Mutating a minibinder against a Campylobacter CZB domain-containing protein

The target is a CZB domain-containing protein from Campylobacter, and the sequence used may be just one domain of it.

Target sequence: MSEFTRKFAALTEQSHNIQKSSTFIANSIFFNLVKLDHIAFKVNGYNRVFNRTGETLADHTSCRMGKWYTGKGKETFGKLPEFAKLEAPHKAVHDKINSAISLAKKCDDFECQNNKPQIIESLIAAEAASLQLFDTFKELSCNAKRNLEALLEKEGQSN

Starting binder, 64 residues: SRLEAIARIQLLAIEYLLDNGRFNFKKLTDEELRRAFDAAGARGDFSPEDVEEAFQSAKRALEQ

Here is the predicted structure of the unmutated complex.
């Protein structure tokens, strides 16, 4: 009967919309977790600059975001242009913090005079890269949301 | 967030210490370290509570 078919199609459509909304919320929670991870990464790096132990922190491929980027992140977002834009600032946060740690380790009071501009430049670059990384995640999240909204609009038109 | 404030205070304190010719942070007195963190807090307009926590975090790192 025609009414049953319309109701079933509407319920199927609602189920798809709920699934997409739940996926967006889960991705938003993950993006916030990655932001906190990289703020904590910077604090750990500053502590290593302070104590001059000189052991570098993980590179960008082995952190939680790095594993996501080559795995589920690529599967979910790999076709969005903002996804590729994550790599450079993400790598730069890790590389610049680790450069500052390495420069501080090698530095006694006389050699640190020569390394001072490079340590400062590395820390400033890490901060700029961190802000760019977080802005790029916002762009990715916005683009993913627009795709979900376009799907909801298209379903309303075709039915 | 509090963690974000701590990170920014520590960065500003490092800049202060390097600008003042202090490179071997292990040789700092507590007074020198406090001065750097107080200056960082004032420069960035951070709460005294966040400045104190950032200072204590740096002290713990220096004691390792």
């Amino acid at each position: 009967m025609s009414e049953f078919t319309r109701k079933f199609a509407a319920l199927t459509e609602q189920s798809h919309n709920i699934q997409k909304s739940s996926t967006f919320i889960a991705n938003s929670i993950f993006f916030n977790l990655v932001k906190l991870d990289h703020i904590a990464f910077k604090v750990n790096g500053y502590n290593r600059v302070f104590n001059r132990t000189g052991e570098t922190l993980a590179d960008h491929t082995s952190c939680r975001m790095g594993k996501w980027y080559t795995g589920k992140g690529k599967e979910t977002f790999g076709k969005l242009p903002e996804f590729a834009k994550l790599e450079a600032p993400h790598k730069a946060v890790h590389d610049k913090i680790n450069s500052a740690i390495s420069l501080a380790k090698k530095c006694d009071d006389f050699e640190c005079q020569n390394n001072k501009p490079q340590i400062i430049e590395s820390l400033i670059a890490a901060e700029a890269a961190s802000l760019q990384l977080f802005d790029t995640f916002k762009e990715l999240s916005c683009n993913a949301k627009r795709n979900l909204e376009a799907l909801l609009e298209k379903e309303g038109q075709s039915n | 967030s509090r963690l974000e404030a701590i990170a920014r205070i520590q960065l500003l304190a490092i800049e202060y210490l390097l600008d003042n010719g202090r490179f071997n942070f292990k040789k700092l007195t507590d007074e020198e370290l406090r001065r750097a963190f107080d200056a960082a807090g004032a420069r960035g307009d951070f709460s005294p509570e966040d400045v104190e926590e950032a200072f204590q975090s740096a002290k713990r790192a220096l004691e390792q």

The site is mostly helical. One stretch of the target presents Ile39, Val43, Tyr46, Asn47, Val49 and Phe50, and another presents Lys116, Ile119, Ile120, Leu123, Ile124 and Glu127, with Arg52 and Asp109 in nearby loops. The binder meets this surface with its first helix, the following loop, and parts of its second and third helices.

All structures and binding effects here are computed, and none of these binders has been made or tested. Each variant carries one or two binder mutations and is compared with the template, the best design up to that point.

1. Tryptophan in place of Leu18 is predicted to bind worse. In the template, this first-helix leucine rests against the target's Lys116 and Ile120, and its backbone hydrogen-bonds to Lys116. The variant cannot be placed reliably on the target, so its contacts are unknown. The large indole ring may be hard to accommodate here.

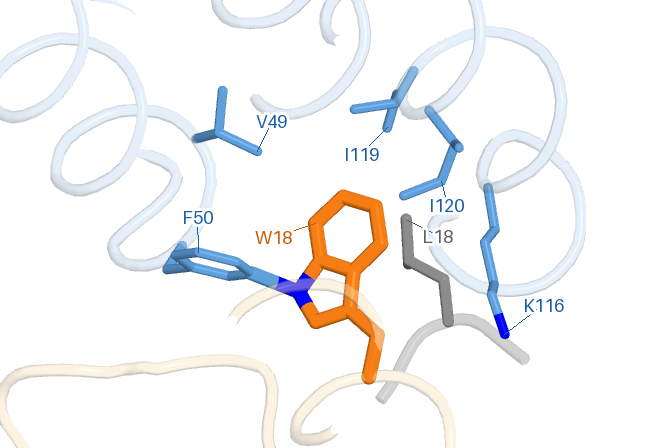
Tryptophan in place of Leu18 near the target's Lys116, Ile119 and Ile120, with the old side chain gray, the new one orange and target residues blue. Throughout, dashed lines are the polar contacts of just the one model drawn; the text counts only contacts that most of the models share.

2. Lysine in place of Leu3, with isoleucine in place of Phe25, is strongly disfavored by the calculation. Leu3, near the start of the first helix, covers the target's Ile39 and Ala40, while Phe25 in the loop lies on the target's Val49 and Phe50. Both hydrophobic contacts are altered at once and no dependable binding mode emerges, so the loss cannot be assigned to either.

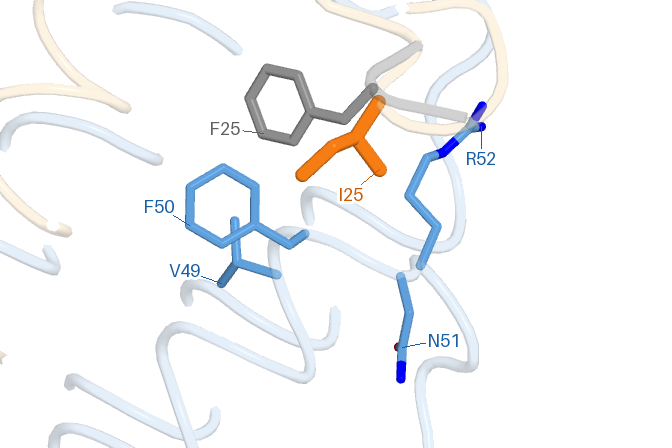
Isoleucine in place of Phe25, overlaid on the template's pose, near the target's Val49, Phe50 and Arg52.

3. Phenylalanine in place of Leu18 is predicted to bind better. The ring keeps the packing against the target's Lys116 and Ile120 and also reaches Ile119, although the backbone hydrogen bond is no longer seen. Elsewhere, the binder's Ile6 meets the target's Val43, and its Ile14 meets Leu123. Phenylalanine probably fills this hydrophobic patch more fully than leucine, without the bulk of tryptophan. Phe18 enters the template.

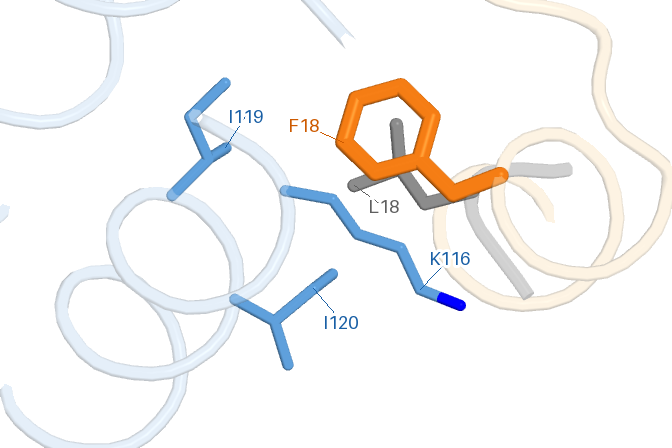
Phenylalanine in place of Leu18 beside the target's Lys116, Ile119 and Ile120.

4. Asparagine in place of Ser57, with isoleucine in place of Leu62, is expected to enhance affinity greatly. Both third-helix positions keep their partners: residue 57 hydrogen-bonds to the target's Asn47, and residue 62 sits against the target's Phe50. The longer amide or the β-branched side chain may fit better, but the unchanged contacts do not explain the gain. Both mutations are carried forward.

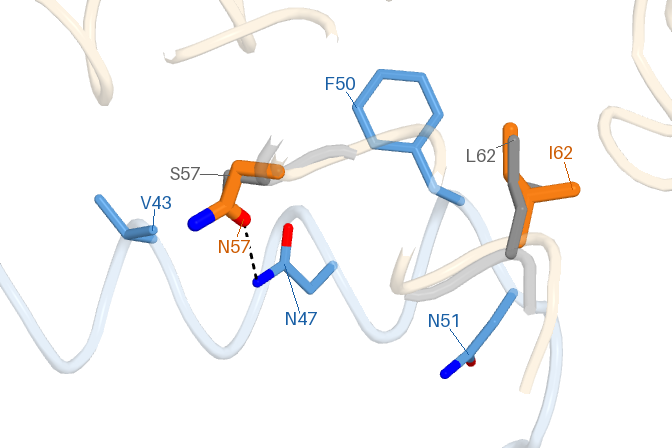
Asparagine in place of Ser57 and isoleucine in place of Leu62, with the target's Asn47 and Phe50.

5. With glutamate in place of Leu3 and glycine in place of Glu4, predicted binding is much weaker. Leu3 packs against the target's Ile39 and Ala40, and Glu4 against Ile39, whereas their replacements only graze this area. A carboxylate is a poor partner for a nonpolar surface, and glycine removes a side chain and tends to loosen helices. Either could contribute.

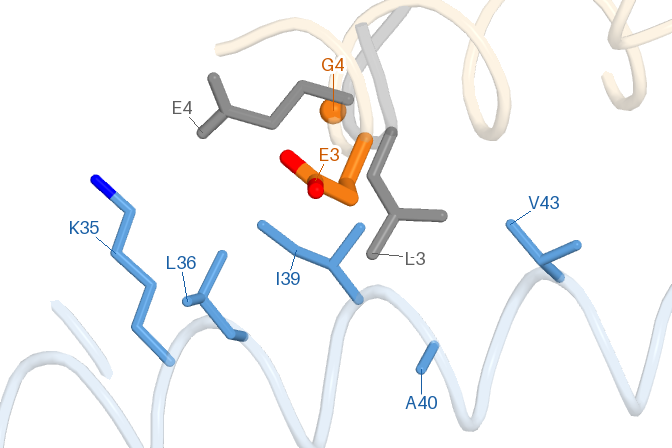
Glutamate in place of Leu3 and glycine in place of Glu4, near the target's Leu36, Ile39 and Val43.

6. Phenylalanine in place of Leu11 is predicted to be deleterious. Like the leucine, the ring projects from the first helix onto the target's Tyr46 and Leu123, and it also reaches Ile124. The contacts do not account for the loss, and touching more of the target evidently does not guarantee a better prediction.

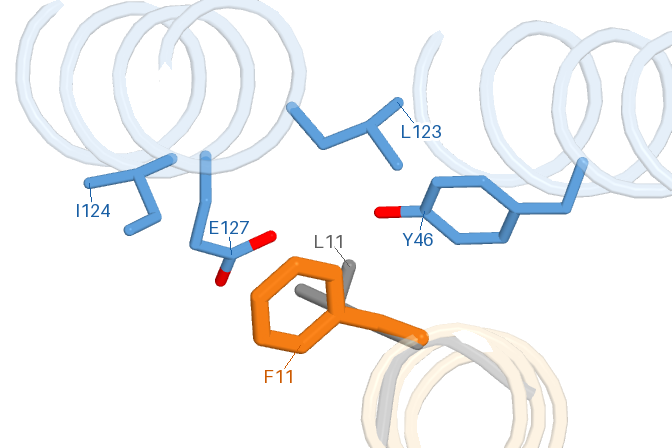
Phenylalanine in place of Leu11 among the target's Tyr46, Leu123 and Ile124.

7. Leucine in place of Ile14, with lysine in place of Glu15, is favored by the calculation. In the middle of the first helix, Leu14 retains the target's Tyr46, Val49 and Phe50 but drops Leu123. Lys15 lies against the target's Ile120, which the glutamate only brushed. Meanwhile, the binder's Asp19 loses its salt bridge to the target's Lys116, and its Asn24 parts from Arg52. Packing by lysine's long hydrocarbon stem, or leucine's greater helix preference, may outweigh those losses. Both mutations join the template.

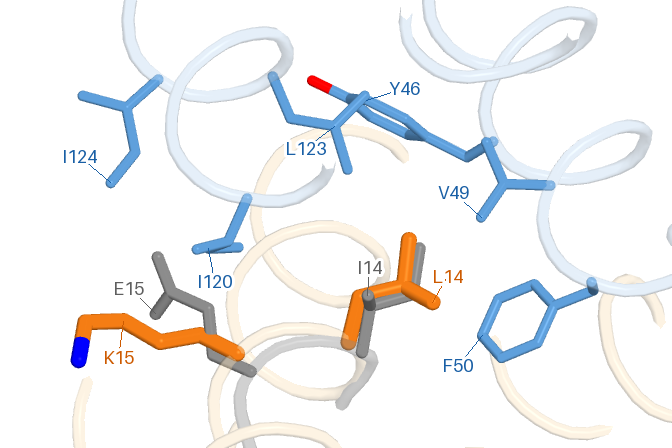
Leucine in place of Ile14 and lysine in place of Glu15, with the target's Tyr46, Val49, Phe50 and Ile120.

8. Methionine in place of Leu3, with asparagine in place of Lys15, is expected to reduce affinity. Met3 holds the target's Ile39 but not Ala40, and the short, polar Asn15 scarcely reaches the target's Ile120. The binder's Phe23 gains contact with the target's Asp109, but thinner packing at one or both mutated positions seems to matter more.

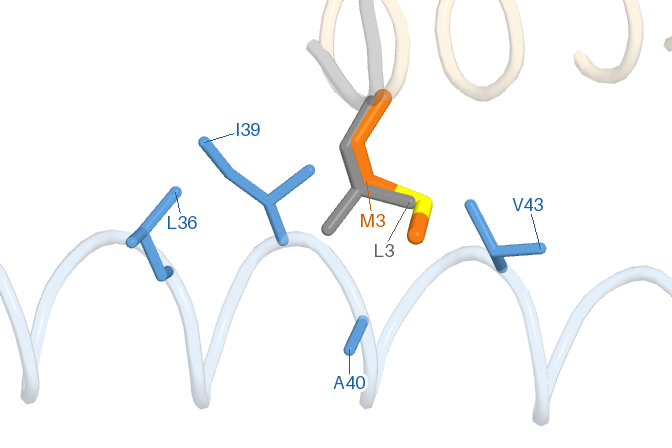
Methionine in place of Leu3 near the target's Ile39 and Ala40.

9. Threonine in place of Ala61, with methionine in place of Ile62, is predicted to bind far worse. Thr61 keeps alanine's contact with the target's Asn47 and adds a hydrogen bond to it, and both new residues form backbone hydrogen bonds with the target's Asn51. However, Met62 leaves the target's Phe50 to lie against Asn51. Exposed hydrogen bonds, which compete with water, may be a poor exchange for covering an aromatic ring.

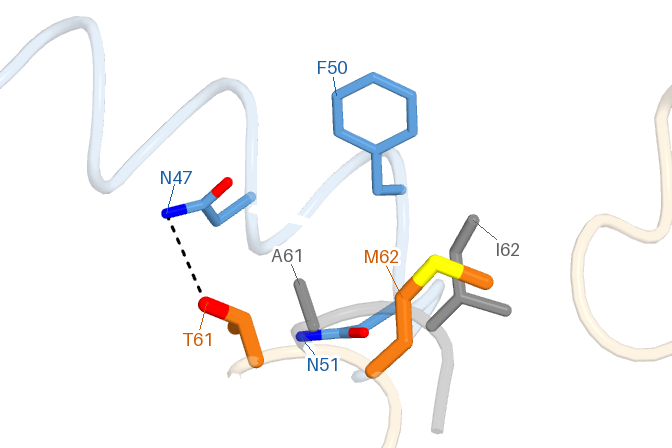
Threonine in place of Ala61 and methionine in place of Ile62, with the target's Asn47, Phe50 and Asn51.

10. Phenylalanine in place of Leu11, with alanine in place of Tyr16, is predicted to be beneficial. Phe11 adds the target's Ile124 to the leucine's contacts with Tyr46, Leu123 and Glu127, while neither residue at position 16 touches the target consistently. The binder's Arg8 gains a salt bridge to the target's Glu127, and its Lys15 reaches Ile124. The binder's Phe18 trades the target's Lys116 for Val49, which the binder's Phe25 releases. Since Phe11 alone was disfavored in variant 6, the gain may depend on helix-friendly Ala16 or on the Leu14 and Lys15 acquired since. Both mutations are kept.

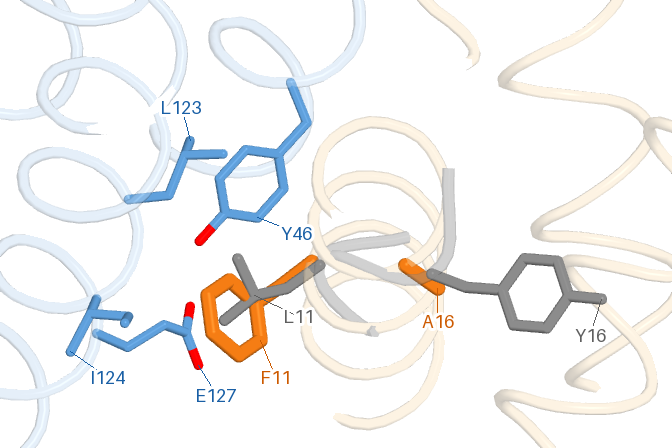
Phenylalanine in place of Leu11 and alanine in place of Tyr16, with the target's Tyr46, Leu123, Ile124 and Glu127.

11. Tryptophan in place of Gln64 is disfavored by the calculation. The C-terminal glutamine only brushes the target's Asn51, and the tryptophan finds no lasting partner. The binder's Phe18 regains the target's Lys116, while its Lys15 loses Ile124. The cause is unclear, though a large ring left in solvent has little to offer.

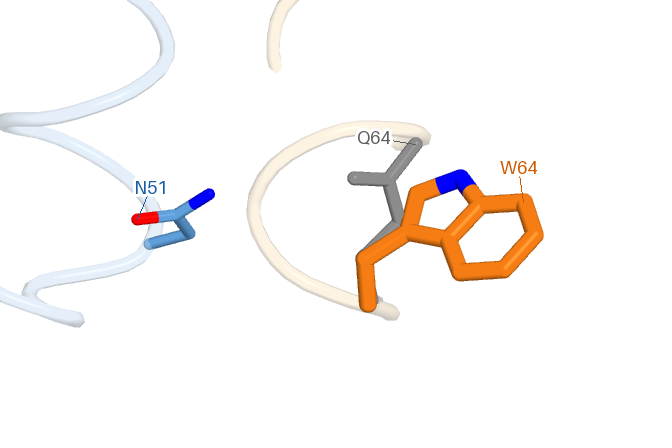
Tryptophan in place of Gln64, shown with the target's Asn51.

12. Leucine in place of Phe23, with glutamate in place of Ile62, is expected to reduce affinity sharply. From the loop, Phe23 nestles against the target's Asp109, Cys112, Gln113 and Lys116, with a backbone hydrogen bond to Arg52. Leu23 keeps only Lys116. Glu62 turns from the target's Phe50 to Asn51, although the binder's Leu33 now meets Phe50. Losing either the ring or the nonpolar cover at position 62 could be costly.

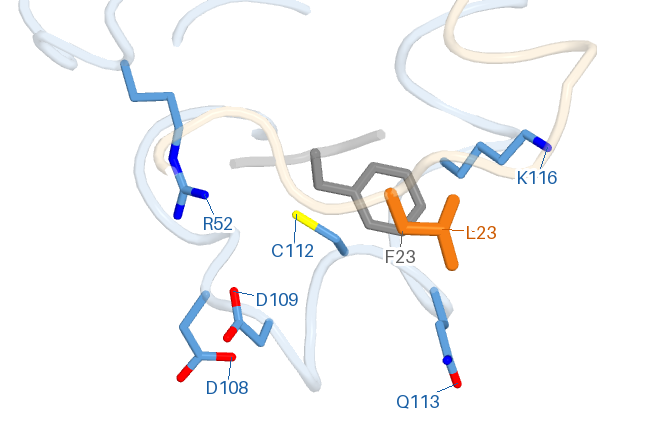
Leucine in place of Phe23 near the target's Asp109, Cys112, Gln113 and Lys116.

13. Predicted binding is far weaker with asparagine in place of Ala7 and glutamate in place of Phe11. The binder adopts a different pose. Ala7 lightly touches the target's Ile39, Val43 and Tyr46, whereas Asn7 packs against Ile39 and Phe134. Glu11 gives up the target's Tyr46, Leu123 and Ile124 and lies by Leu131 and the like-charged Glu127. Lost hydrophobic packing and charge repulsion are plausible causes, though Asn7 may share responsibility.

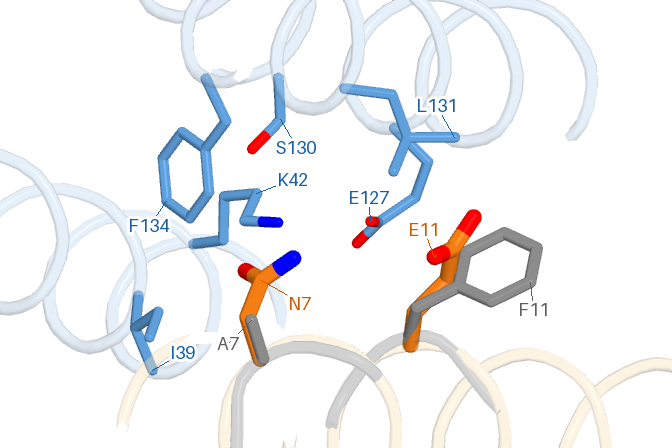
Asparagine in place of Ala7 and glutamate in place of Phe11, with the template overlaid on the new pose, near the target's Ile39, Glu127, Leu131 and Phe134.

14. Proline in place of Leu17, with leucine in place of Phe23, is predicted to be highly deleterious. Residue 17 is marginal to the interface, grazing the target's Phe50 before and Lys116 after, but proline is likely to distort the first helix. Consistent with that, the neighboring Phe18 loses the target's Val49 and Ile119. Leu23 touches the target's Cys112, Lys116 and Ile119 but gives up Asp109, Gln113 and Arg52. As in variant 12, its own effect is not isolated.

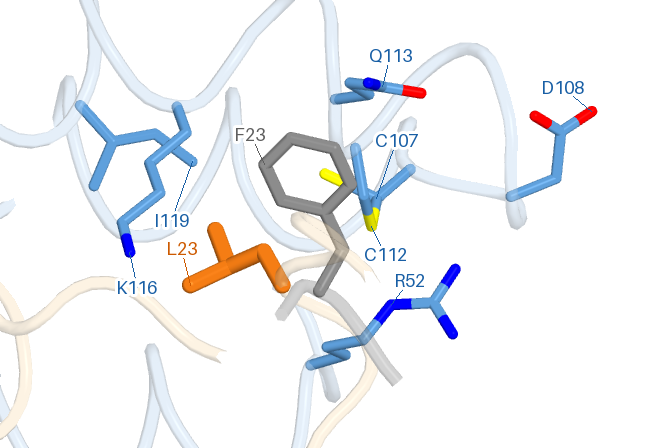
Leucine in place of Phe23 near the target's Cys112, Lys116 and Ile119.

15. Leucine in place of Ala7, with arginine in place of Phe18, is predicted to bind much worse. No reliable complex is obtained. In the template, Ala7 lies close to the target's Ile39, Val43 and Tyr46, where leucine might be crowded. Arginine would replace the ring covering the target's Val49, Ile119 and Ile120 with a positive charge, near the target's Lys116.

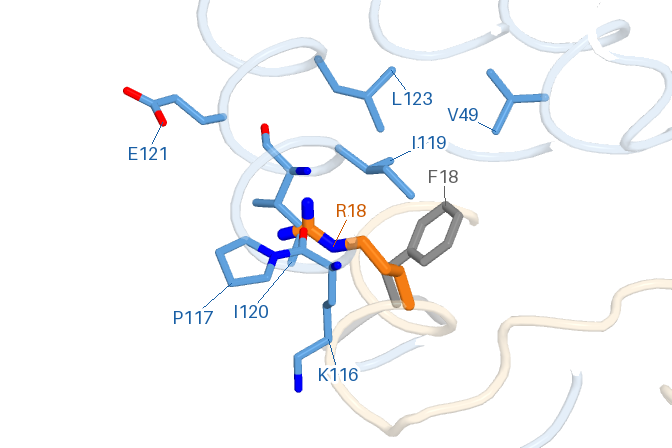
Arginine in place of Phe18, overlaid on the template's pose, near the target's Val49, Lys116, Ile119 and Ile120.

16. Tryptophan in place of Gln10, with serine in place of Lys27, is heavily disfavored by the calculation. Gln10, in the first helix, lies against the target's Tyr46 and hydrogen-bonds to Asn47, while Lys27 in the loop has no regular partner. The variant's placement is uncertain. Replacing a slim interface amide with a bulky ring is the likelier cause, though the mutations are not separated.

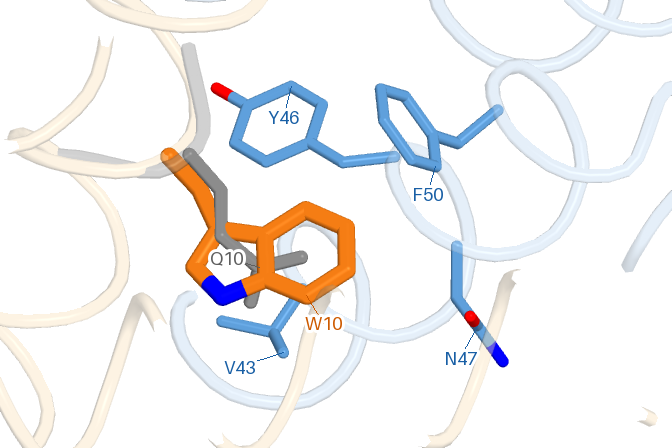
Tryptophan in place of Gln10 near the target's Val43, Tyr46, Asn47 and Phe50.

17. Asparagine in place of Phe25 is predicted to be neutral, and the template is unchanged. The ring packs against the target's Phe50 and Arg52, whereas asparagine only skims Arg52. Other contacts shift too, and the binder's Gln10 now meets the target's Phe50, perhaps compensating. The ring appears dispensable in this template.

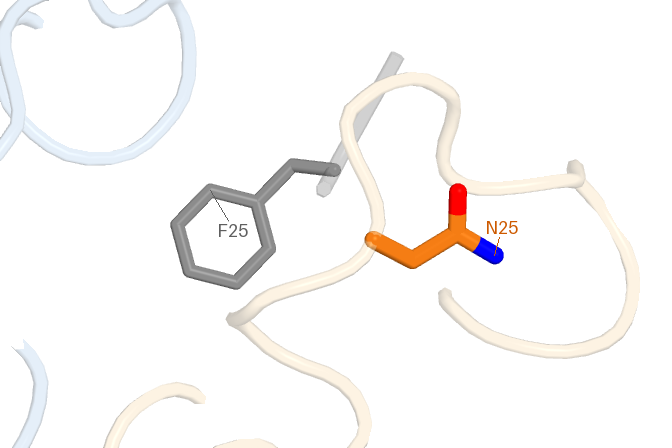
Asparagine in place of Phe25, with the template overlaid on the new pose and no target residue close enough to draw.

18. Lysine in place of Leu3, with proline in place of Glu4, is expected to leave affinity about the same, and neither is adopted. Lys3 loses the target's Ala40 and hardly touches Ile39. Pro4 keeps Ile39 but lacks glutamate's salt bridge to the target's Lys35. The binder's Arg2 picks up the target's Leu36, which may offset this, and proline is usually tolerated in a helix's first turn. Given this result and variant 17, the large loss in variant 2 may reflect isoleucine specifically, the pairing or the earlier template.

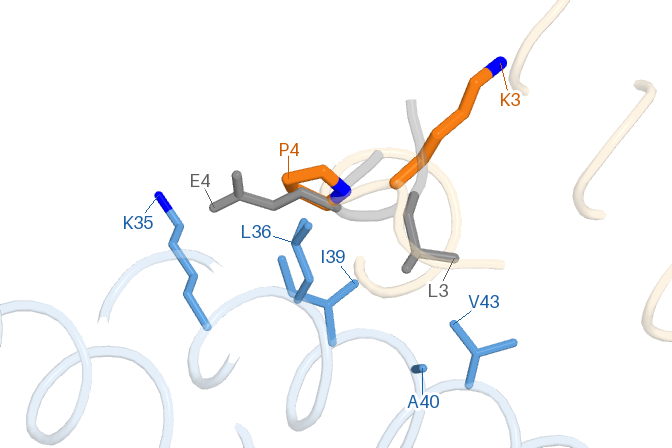
Lysine in place of Leu3 and proline in place of Glu4, near the target's Lys35, Leu36, Ile39 and Ala40.

The best design overall is variant 10, which carries Phe11, Leu14, Lys15, Ala16, Phe18, Asn57 and Ile62. It is predicted to bind far better than the starting binder, and its interface is modelled with confidence.

Final sequence: SRLEAIARIQFLALKALFDNGRFNFKKLTDEELRRAFDAAGARGDFSPEDVEEAFQNAKRAIEQ

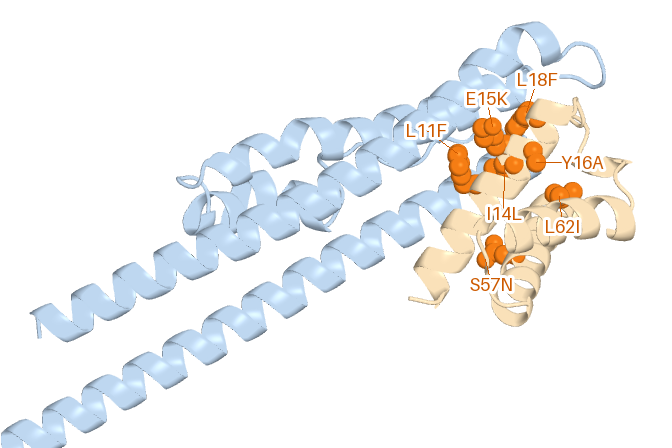
The final complex, with the target pale blue, the binder pale orange and side chains that differ from the start as orange spheres.

The predictions favor a hydrophobic face on the binder's first helix, with positions 11, 14 and 18 covering the target's Tyr46, Val49, Phe50, Ile119, Ile120 and Leu123. Phenylalanine at 18 is the only gain traced to a single mutation, while phenylalanine at 11 depends on its context. Beside them, the favored design lays Lys15 across the target's Ile120 and Ile124 and pairs Arg8 with Glu127.

The calculations also favor an aliphatic residue on the target's Phe50, best supplied here by Ile62, and hydrogen-bonding amides at binder positions 10 and 57 facing the target's Asn47. Phe23 appears worth keeping against the target's Cys112 and Lys116, although it is never changed alone. Positions 3, 4 and 25 tolerate some replacements, but none improves the prediction.

Tryptophan at 18 or 64 is disfavored on its own. Evidence from paired mutations also argues against charge at 11, 18 or 62, tryptophan at 10, larger residues at 7, proline at 17, glutamate at 3 with glycine at 4, and trading contact with the target's Phe50 for hydrogen bonds to its Asn51.